User: The target is a cupin type-2 domain-containing protein from Nitrospira, possibly just one domain of it: MRDSVATFTEASPMAVFDVGAQLESVRLQDPAQAEKDRTVILLKTESLRLIFRSFSEGASLPTHKAPGPITVQVLDGQIEFTAGTRTTPVRKGEVLALESGVPHSVKALSDSAILITVAVRPESS

The starting antibody Fv is: VH: EVKLVESGGDLVKPGGSLKLSCAASGFTFSSNSMSWVRQTPDKRLEWVATIYSRGSYTYYPDSVKGRFTISRDNAKNTLYLQIDSLKSEDTAIYFCARDPSGPAMDYWGQGTSVTVSS VL: DIVMTQSPATLSVTPGDRVSLSCRASQTILQFLHWYQQKSHESPRLLIKFADTLESGIPSRFSGSGSGSDFTLSINSVEPEDVGVYYCQNDWDNYSTFGGGTKLEIK

Predicted starting complex, target first:
């Protein structure tokens, strides 16, 4: 089942997301019909994004920048995170934080799932 | 029913100025980010400004930064675009668009035409 | 800036054909990609948000796929009313950019 992106209004300023259910959904999909690299955008507001991402072993996100500081929480498996010349493994239960504007990439060292939070920083006019 | 109505487009000379307006109804204007997108005569779409729901933050591409100013009056449910130092490449249809959570523009107005010609 | 490249520029089809329109981003944008349809003399209309989520009221013959930097809009059986220009839009950073469009026309 593919989840829809939640739209978040000021009249409803709180939302709860069951990331465990997202992880179970990925684990229970028929491999012949499952998307290899599934991305689910849980929340997008003016200043905040919450993104669930799963990987098959060896899959990657090539080098890119985010529109603000991020965290990457490993929900399952293990990834290799590269920022600049520094490369580090990040395992289940660990959270990485990265400052705005730093180019980075992700490589899955095993079947993995991560939760990405982006603190979107608006530019002054 | 969501309704966005642009006005203020005109024929102007290079170096001139215009102020575009967009009257909004059918939704809570003060809870939504708003954008201006223009369509040039070759049918290309170019985003030109976004303003956050409370008006504190604005974004512009480099092509218009310093010449265009987006603003809003939440009490009047109205979005504005001040266009200064107009150039021939600013000739376009200007659309007002609603974006409840960022630049996914789910409702567009009918547009207002700006022509910059000597 | 993130450059969005659409292909083909024009696609001529027969009603009933299955067609695919391509959009490529110059860097990964995950699922922050939207598709719009613009019919002649109309404003653009949101078709698909976040790469694969069909907007309410859009016919089910439209679908979106892709992730990262390569995206596809598919129409599984083109109807004459689908004539128009289709645009993809990057929504990853603060600087939204559009592709150049694909014109869909009937032979």

Where does it sit?

Expert: The light chain covers the target's strand residues Thr39, Ile41, Lys44, Arg49 and Ile51 and reaches the loop around His64. The heavy chain meets target Thr7, Glu46 and Pro122. Numbering is sequential along each chain, not by an antibody scheme. Every structure and effect described here is computed, not measured.

User: What does light-chain Leu30Phe do in the first round?

Expert: The predicted effect is positive. Leu30, in CDR-L1, rests against target Ile51 and Leu61. Phenylalanine keeps both and adds Thr39 and Ile116, while light-chain Trp92 gains contact with target Ile51. The larger ring probably fills this mostly hydrophobic patch better. The edit enters the parent sequence, the best design so far, on which the next round builds.

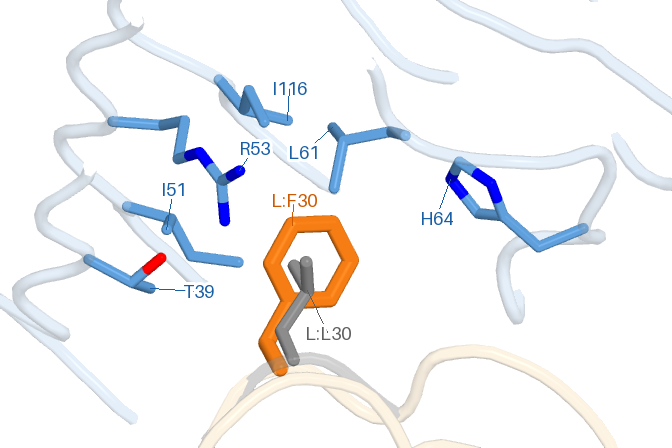
Light-chain Leu30Phe near target Thr39, Ile51, Leu61 and Ile116, with the old side chain gray, the new one orange and target residues blue. In every panel, a dashed line is a polar contact in that particular model; a bond that most other predictions lack is treated as absent in the text.

User: And light-chain Tyr95Arg?

Expert: It is computed to be about neutral. This CDR-L3 tyrosine hydrogen-bonds to target Glu123, and arginine forms a salt bridge there instead. Trading one polar contact for another seems to gain nothing, so Tyr95 stays.

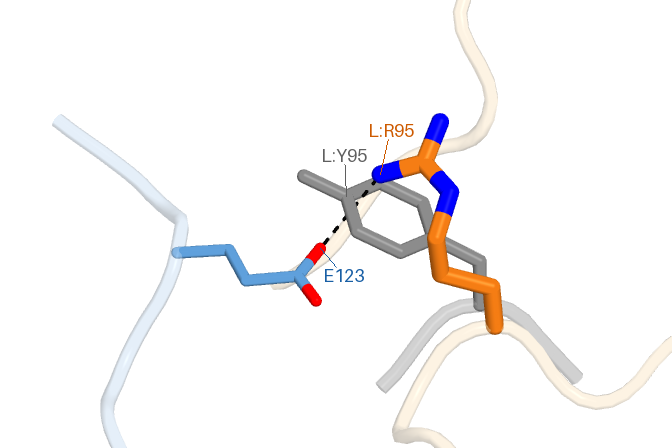
Light-chain Tyr95Arg beside target Glu123.

User: What about light-chain Thr28Lys?

Expert: The predicted effect is strongly negative. Thr28, in CDR-L1, lies against target His64, whereas lysine contacts Leu61 and Pro62. Light-chain Phe30 also loses target Ile51, suggesting that the long, charged side chain disturbs the packing nearby. The parent sequence keeps threonine.

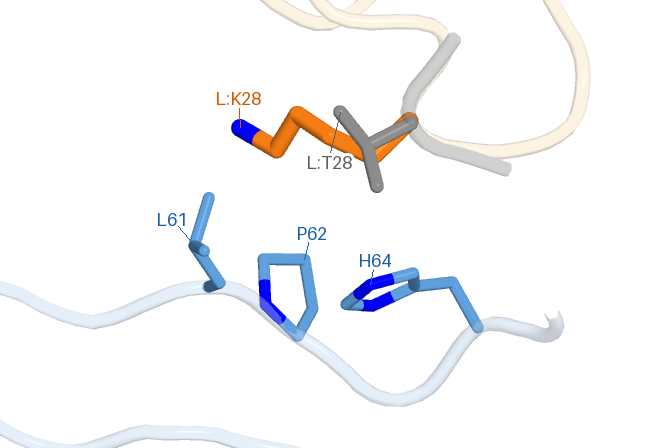
Light-chain Thr28Lys with target Leu61, Pro62 and His64.

User: How does light-chain Trp92Ile fare?

Expert: It is computed to be highly unfavorable and is dropped. The CDR-L3 tryptophan nestles against target Ile51, Ala66, Pro67 and Val118 and hydrogen-bonds to the backbone of Lys65. Isoleucine retains only the main-chain bond to target Arg49. Heavy-chain Tyr52 and light-chain Asn94 lose hydrogen bonds too, and small packing gains elsewhere do not compensate. Hydrophobicity alone seems a poor substitute for the indole's breadth and NH donor.

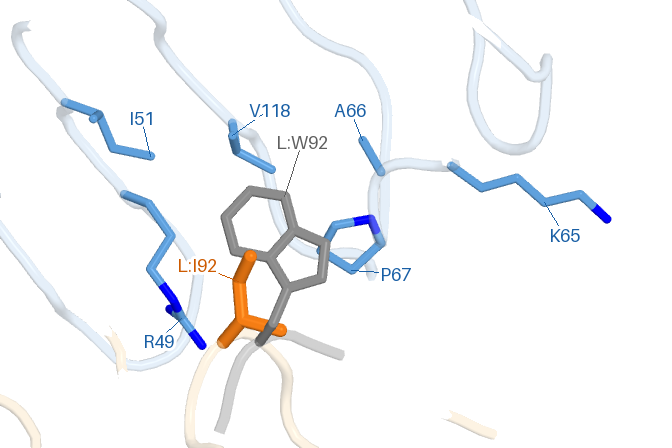
Light-chain Trp92Ile among target Arg49, Ile51, Lys65, Ala66, Pro67 and Val118.

User: What happens with its neighbor, light-chain Asp91Ser?

Expert: Here the predicted effect is negative. Asp91 forms a salt bridge with target Lys44. Serine hydrogen-bonds to that lysine and keeps the backbone bond to target Arg49, but cannot balance the positive charge, which likely explains the cost. Asp91 stays.

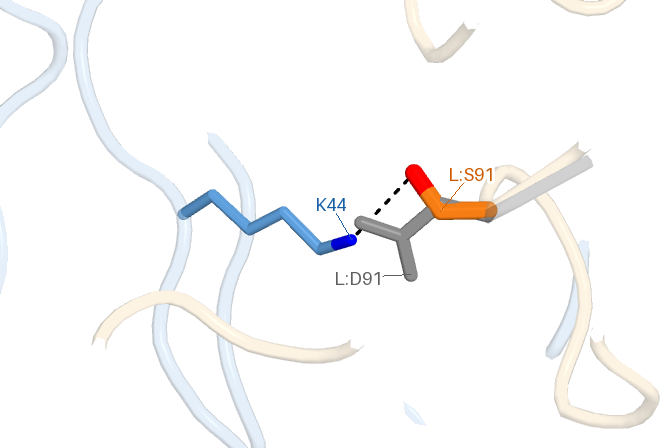
Light-chain Asp91Ser facing target Lys44.

User: And light-chain Phe32Ser?

Expert: That edit is computed to be very unfavorable. The CDR-L1 ring sits against target Ile41, Ile51, Lys44 and Arg49, whose long side chains offer nonpolar surface as well as charged tips. Serine only grazes Ile41 and Arg49, presumably leaving a gap. Phe32 is retained.

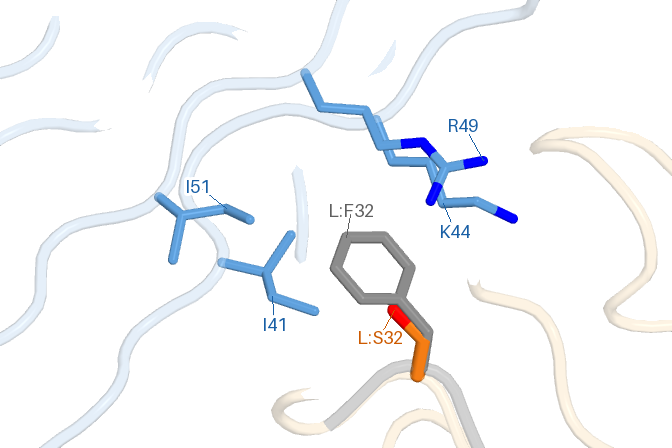
Light-chain Phe32Ser with target Ile41, Lys44, Arg49 and Ile51.

User: What does a round combining light-chain Phe30Ser/Trp92Met/Asn94Asp give?

Expert: The predicted effect is strongly negative, and the parent sequence stands. The variant cannot be placed reliably on the target, so its contacts are unknown. It removes two well-packed rings and changes Asn94, which hydrogen-bonds to the backbone of target Arg121. Losing the rings is a plausible cause, but the three effects cannot be separated.

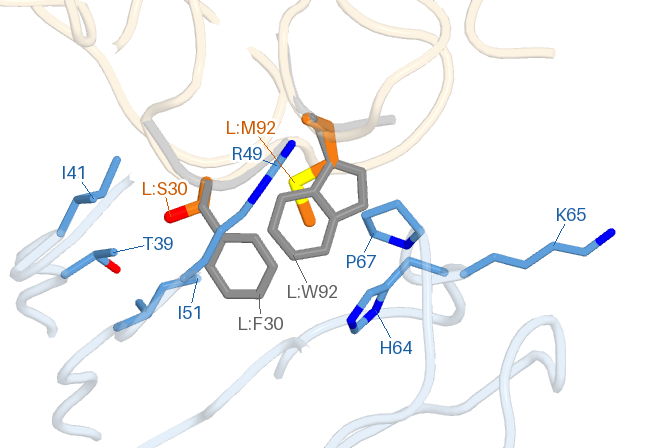
Light-chain Phe30Ser/Trp92Met, with the variant laid onto the earlier design's pose, near target Thr39, Ile51, His64 and Pro67.

User: What about light-chain Leu54Glu?

Expert: The predicted effect is negligible. Neither residue at this CDR-L2 position touches the target consistently. A hydrogen bond appears elsewhere, between heavy-chain Thr58 and target Ser125, without evident benefit. The edit is not kept.

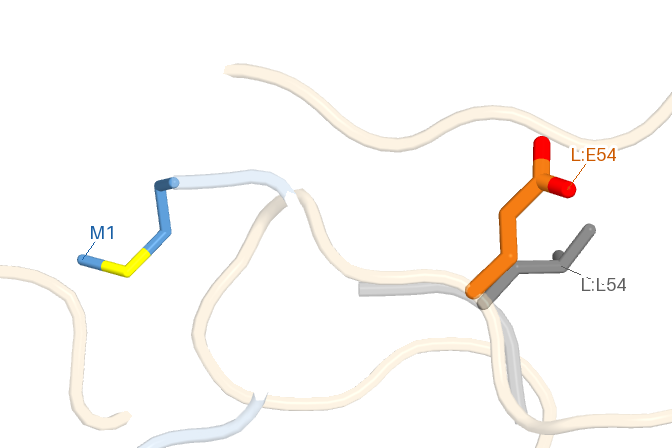
Light-chain Leu54Glu, shown with target Met1.

User: And heavy-chain Gly102Ser?

Expert: This is computed to be roughly neutral. Glycine, in CDR-H3, just brushes target Lys44. Serine hydrogen-bonds to the backbone of target Val5, leans on Thr7 and makes a main-chain bond with Lys44, while light-chain Phe30 picks up target His64. The contacts do not explain why nothing improves. Gly102 remains.

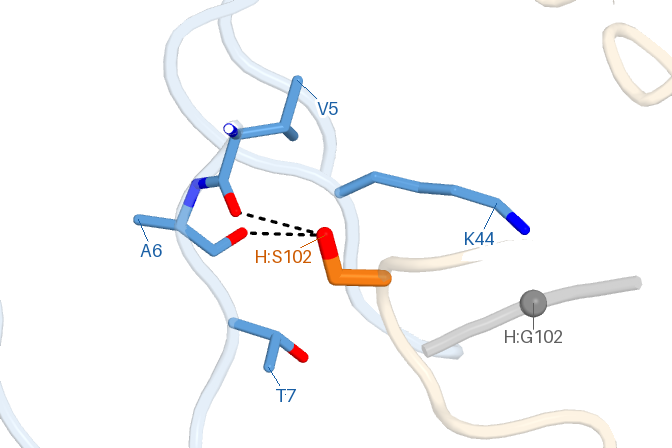
Heavy-chain Gly102Ser, with the old binder laid onto the new pose, near target Val5, Ala6, Thr7 and Lys44.

User: How does light-chain Gln31Lys do?

Expert: It is computed to be favorable and joins Phe30 in the parent sequence. Both glutamine and lysine at this CDR-L1 position lie against target Ile41, and no salt bridge appears, so the contacts leave the gain unexplained.

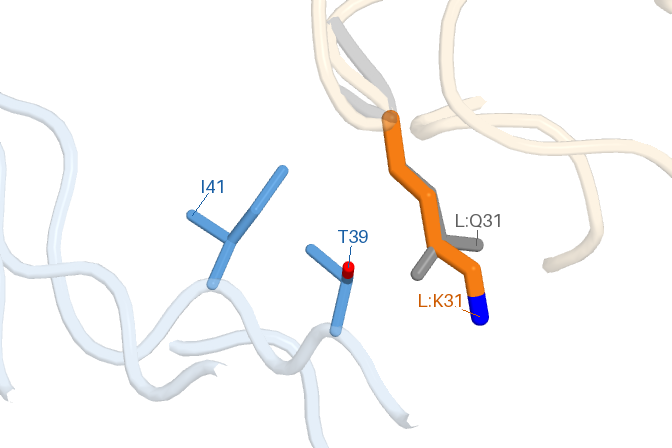
Light-chain Gln31Lys beside target Thr39 and Ile41.

User: What about heavy-chain Ser53Asp?

Expert: The predicted effect is close to nil. Ser53, in CDR-H2, hydrogen-bonds to target Glu46 through both backbone and side chain. Aspartate gives up those bonds and brings a negative charge near the glutamate. That would usually be costly, and the contacts do not show why it is tolerated. Serine stays.

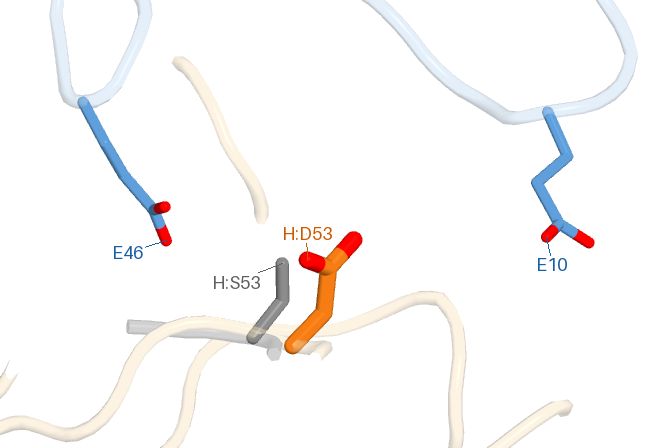
Heavy-chain Ser53Asp with target Glu10 and Glu46.

User: And light-chain Phe30Arg?

Expert: The edit is computed to be highly unfavorable and is discarded. No dependable pose emerges, so arginine's contacts cannot be read. A charged group probably suits the patch around target Ile51, Leu61 and Ile116 far less than the phenyl ring does.

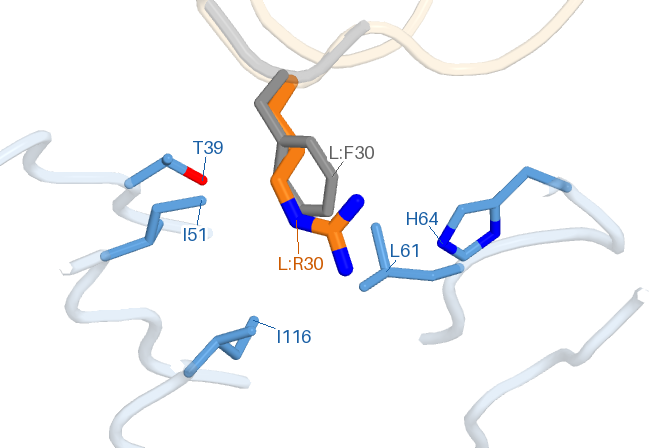
Light-chain Phe30Arg with target Thr39, Ile51, Leu61, His64 and Ile116.

User: What does light-chain Phe30Asn do at the same position?

Expert: Its predicted effect is negative, though less severe. Asparagine only skims target Thr39, Ile51 and Arg53, and light-chain Trp92 loses target Val118. New contacts elsewhere, including a hydrogen bond from light-chain Ser67 to target Thr39, do not make up for this. Together, the variants here suggest a need for nonpolar bulk. Phe30 stays.

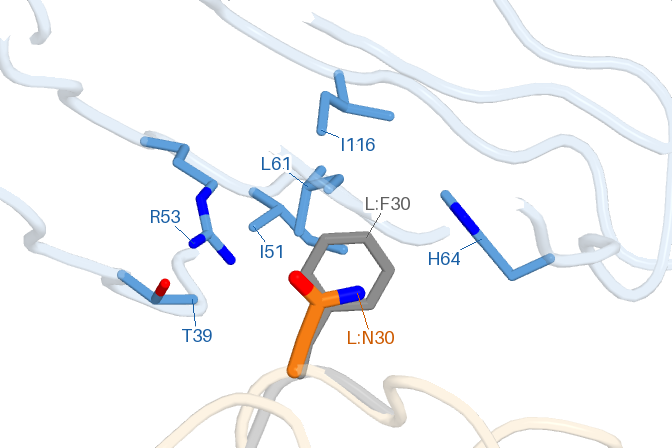
Light-chain Phe30Asn near target Thr39, Ile51, Arg53, Leu61 and Ile116.

User: How about a round with heavy-chain Ser31Asp/Ser101Gly/Pro103Leu?

Expert: Together they are computed to be favorable, and all three enter the parent sequence. In CDR-H1, Ser31 hardly reaches target Glu10, whereas aspartate contacts Thr9 and hydrogen-bonds to the Glu10 backbone, despite their like charges. In CDR-H3, Gly101 trades serine's contact with target Thr45 for a backbone bond to Thr7. Leu103 keeps proline's contact with target Thr7 and adds Val5.

Heavy-chain Gly102 also gains a backbone bond to target Lys44. A more flexible loop may settle better along the target's N-terminal stretch, but no single edit can be credited.

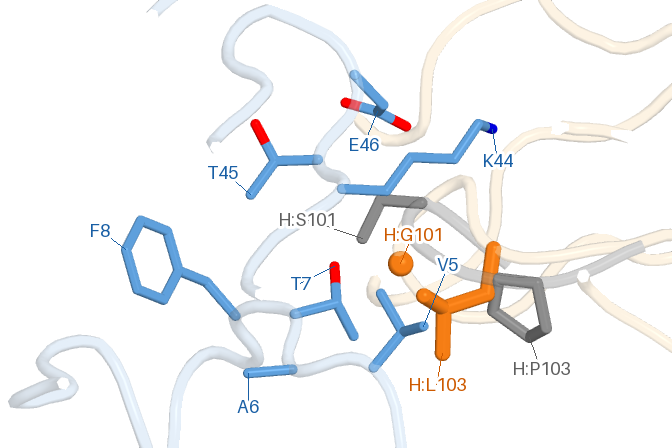
Heavy-chain Ser101Gly/Pro103Leu near target Val5, Thr7, Lys44 and Thr45.

User: And light-chain Tyr95Leu?

Expert: The predicted effect is essentially neutral. Tyrosine now rests against target Glu123, while leucine makes no lasting contact. Since arginine also changes little, this position seems to contribute little. Tyr95 stays.

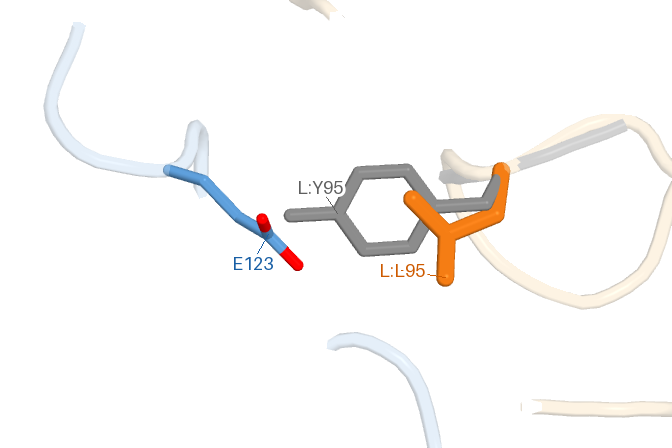
Light-chain Tyr95Leu beside target Glu123.

User: Which design is best overall?

Expert: The one carrying light-chain Leu30Phe/Gln31Lys and heavy-chain Ser31Asp/Ser101Gly/Pro103Leu. It is computed to be far more favorable than the start, with a confidently predicted interface.

Its sequence is: VH: EVKLVESGGDLVKPGGSLKLSCAASGFTFSDNSMSWVRQTPDKRLEWVATIYSRGSYTYYPDSVKGRFTISRDNAKNTLYLQIDSLKSEDTAIYFCARDPGGLAMDYWGQGTSVTVSS VL: DIVMTQSPATLSVTPGDRVSLSCRASQTIFKFLHWYQQKSHESPRLLIKFADTLESGIPSRFSGSGSGSDFTLSINSVEPEDVGVYYCQNDWDNYSTFGGGTKLEIK

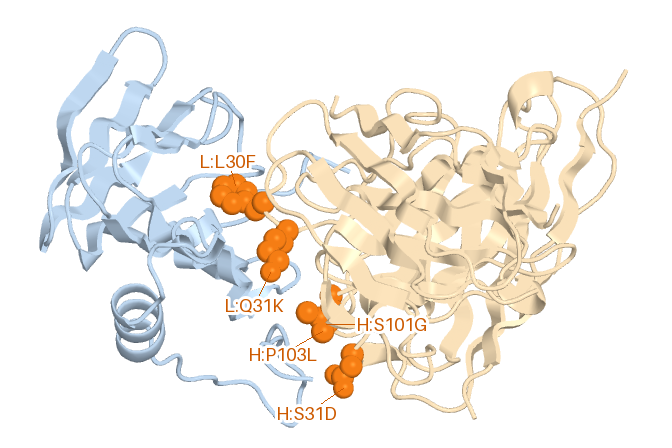
The whole final complex, with the target pale blue, the binder pale orange and side chains that differ from the start as orange spheres.

User: So what does this target want from a binder?

Expert: The predictions favor large aromatic side chains around target Ile51: light-chain Phe30 toward Leu61 and Ile116, Phe32 toward Ile41, and Trp92 toward Pro67 and Val118. They also favor an acidic residue at light-chain 91 to pair with target Lys44, threonine over lysine at light-chain 28, and lysine over glutamine at light-chain 31. Heavy-chain Asp31, Gly101 and Leu103 are favored as a set, adding backbone hydrogen bonds and packing along target Val5 to Glu10.

The changes predicted to hurt are shrinking those rings, putting polar or charged groups at light-chain 30, and removing the charge opposite target Lys44. The edits tried at light-chain 54 and 95 and heavy-chain 53 and 102 make little computed difference, even when they add a hydrogen bond or salt bridge.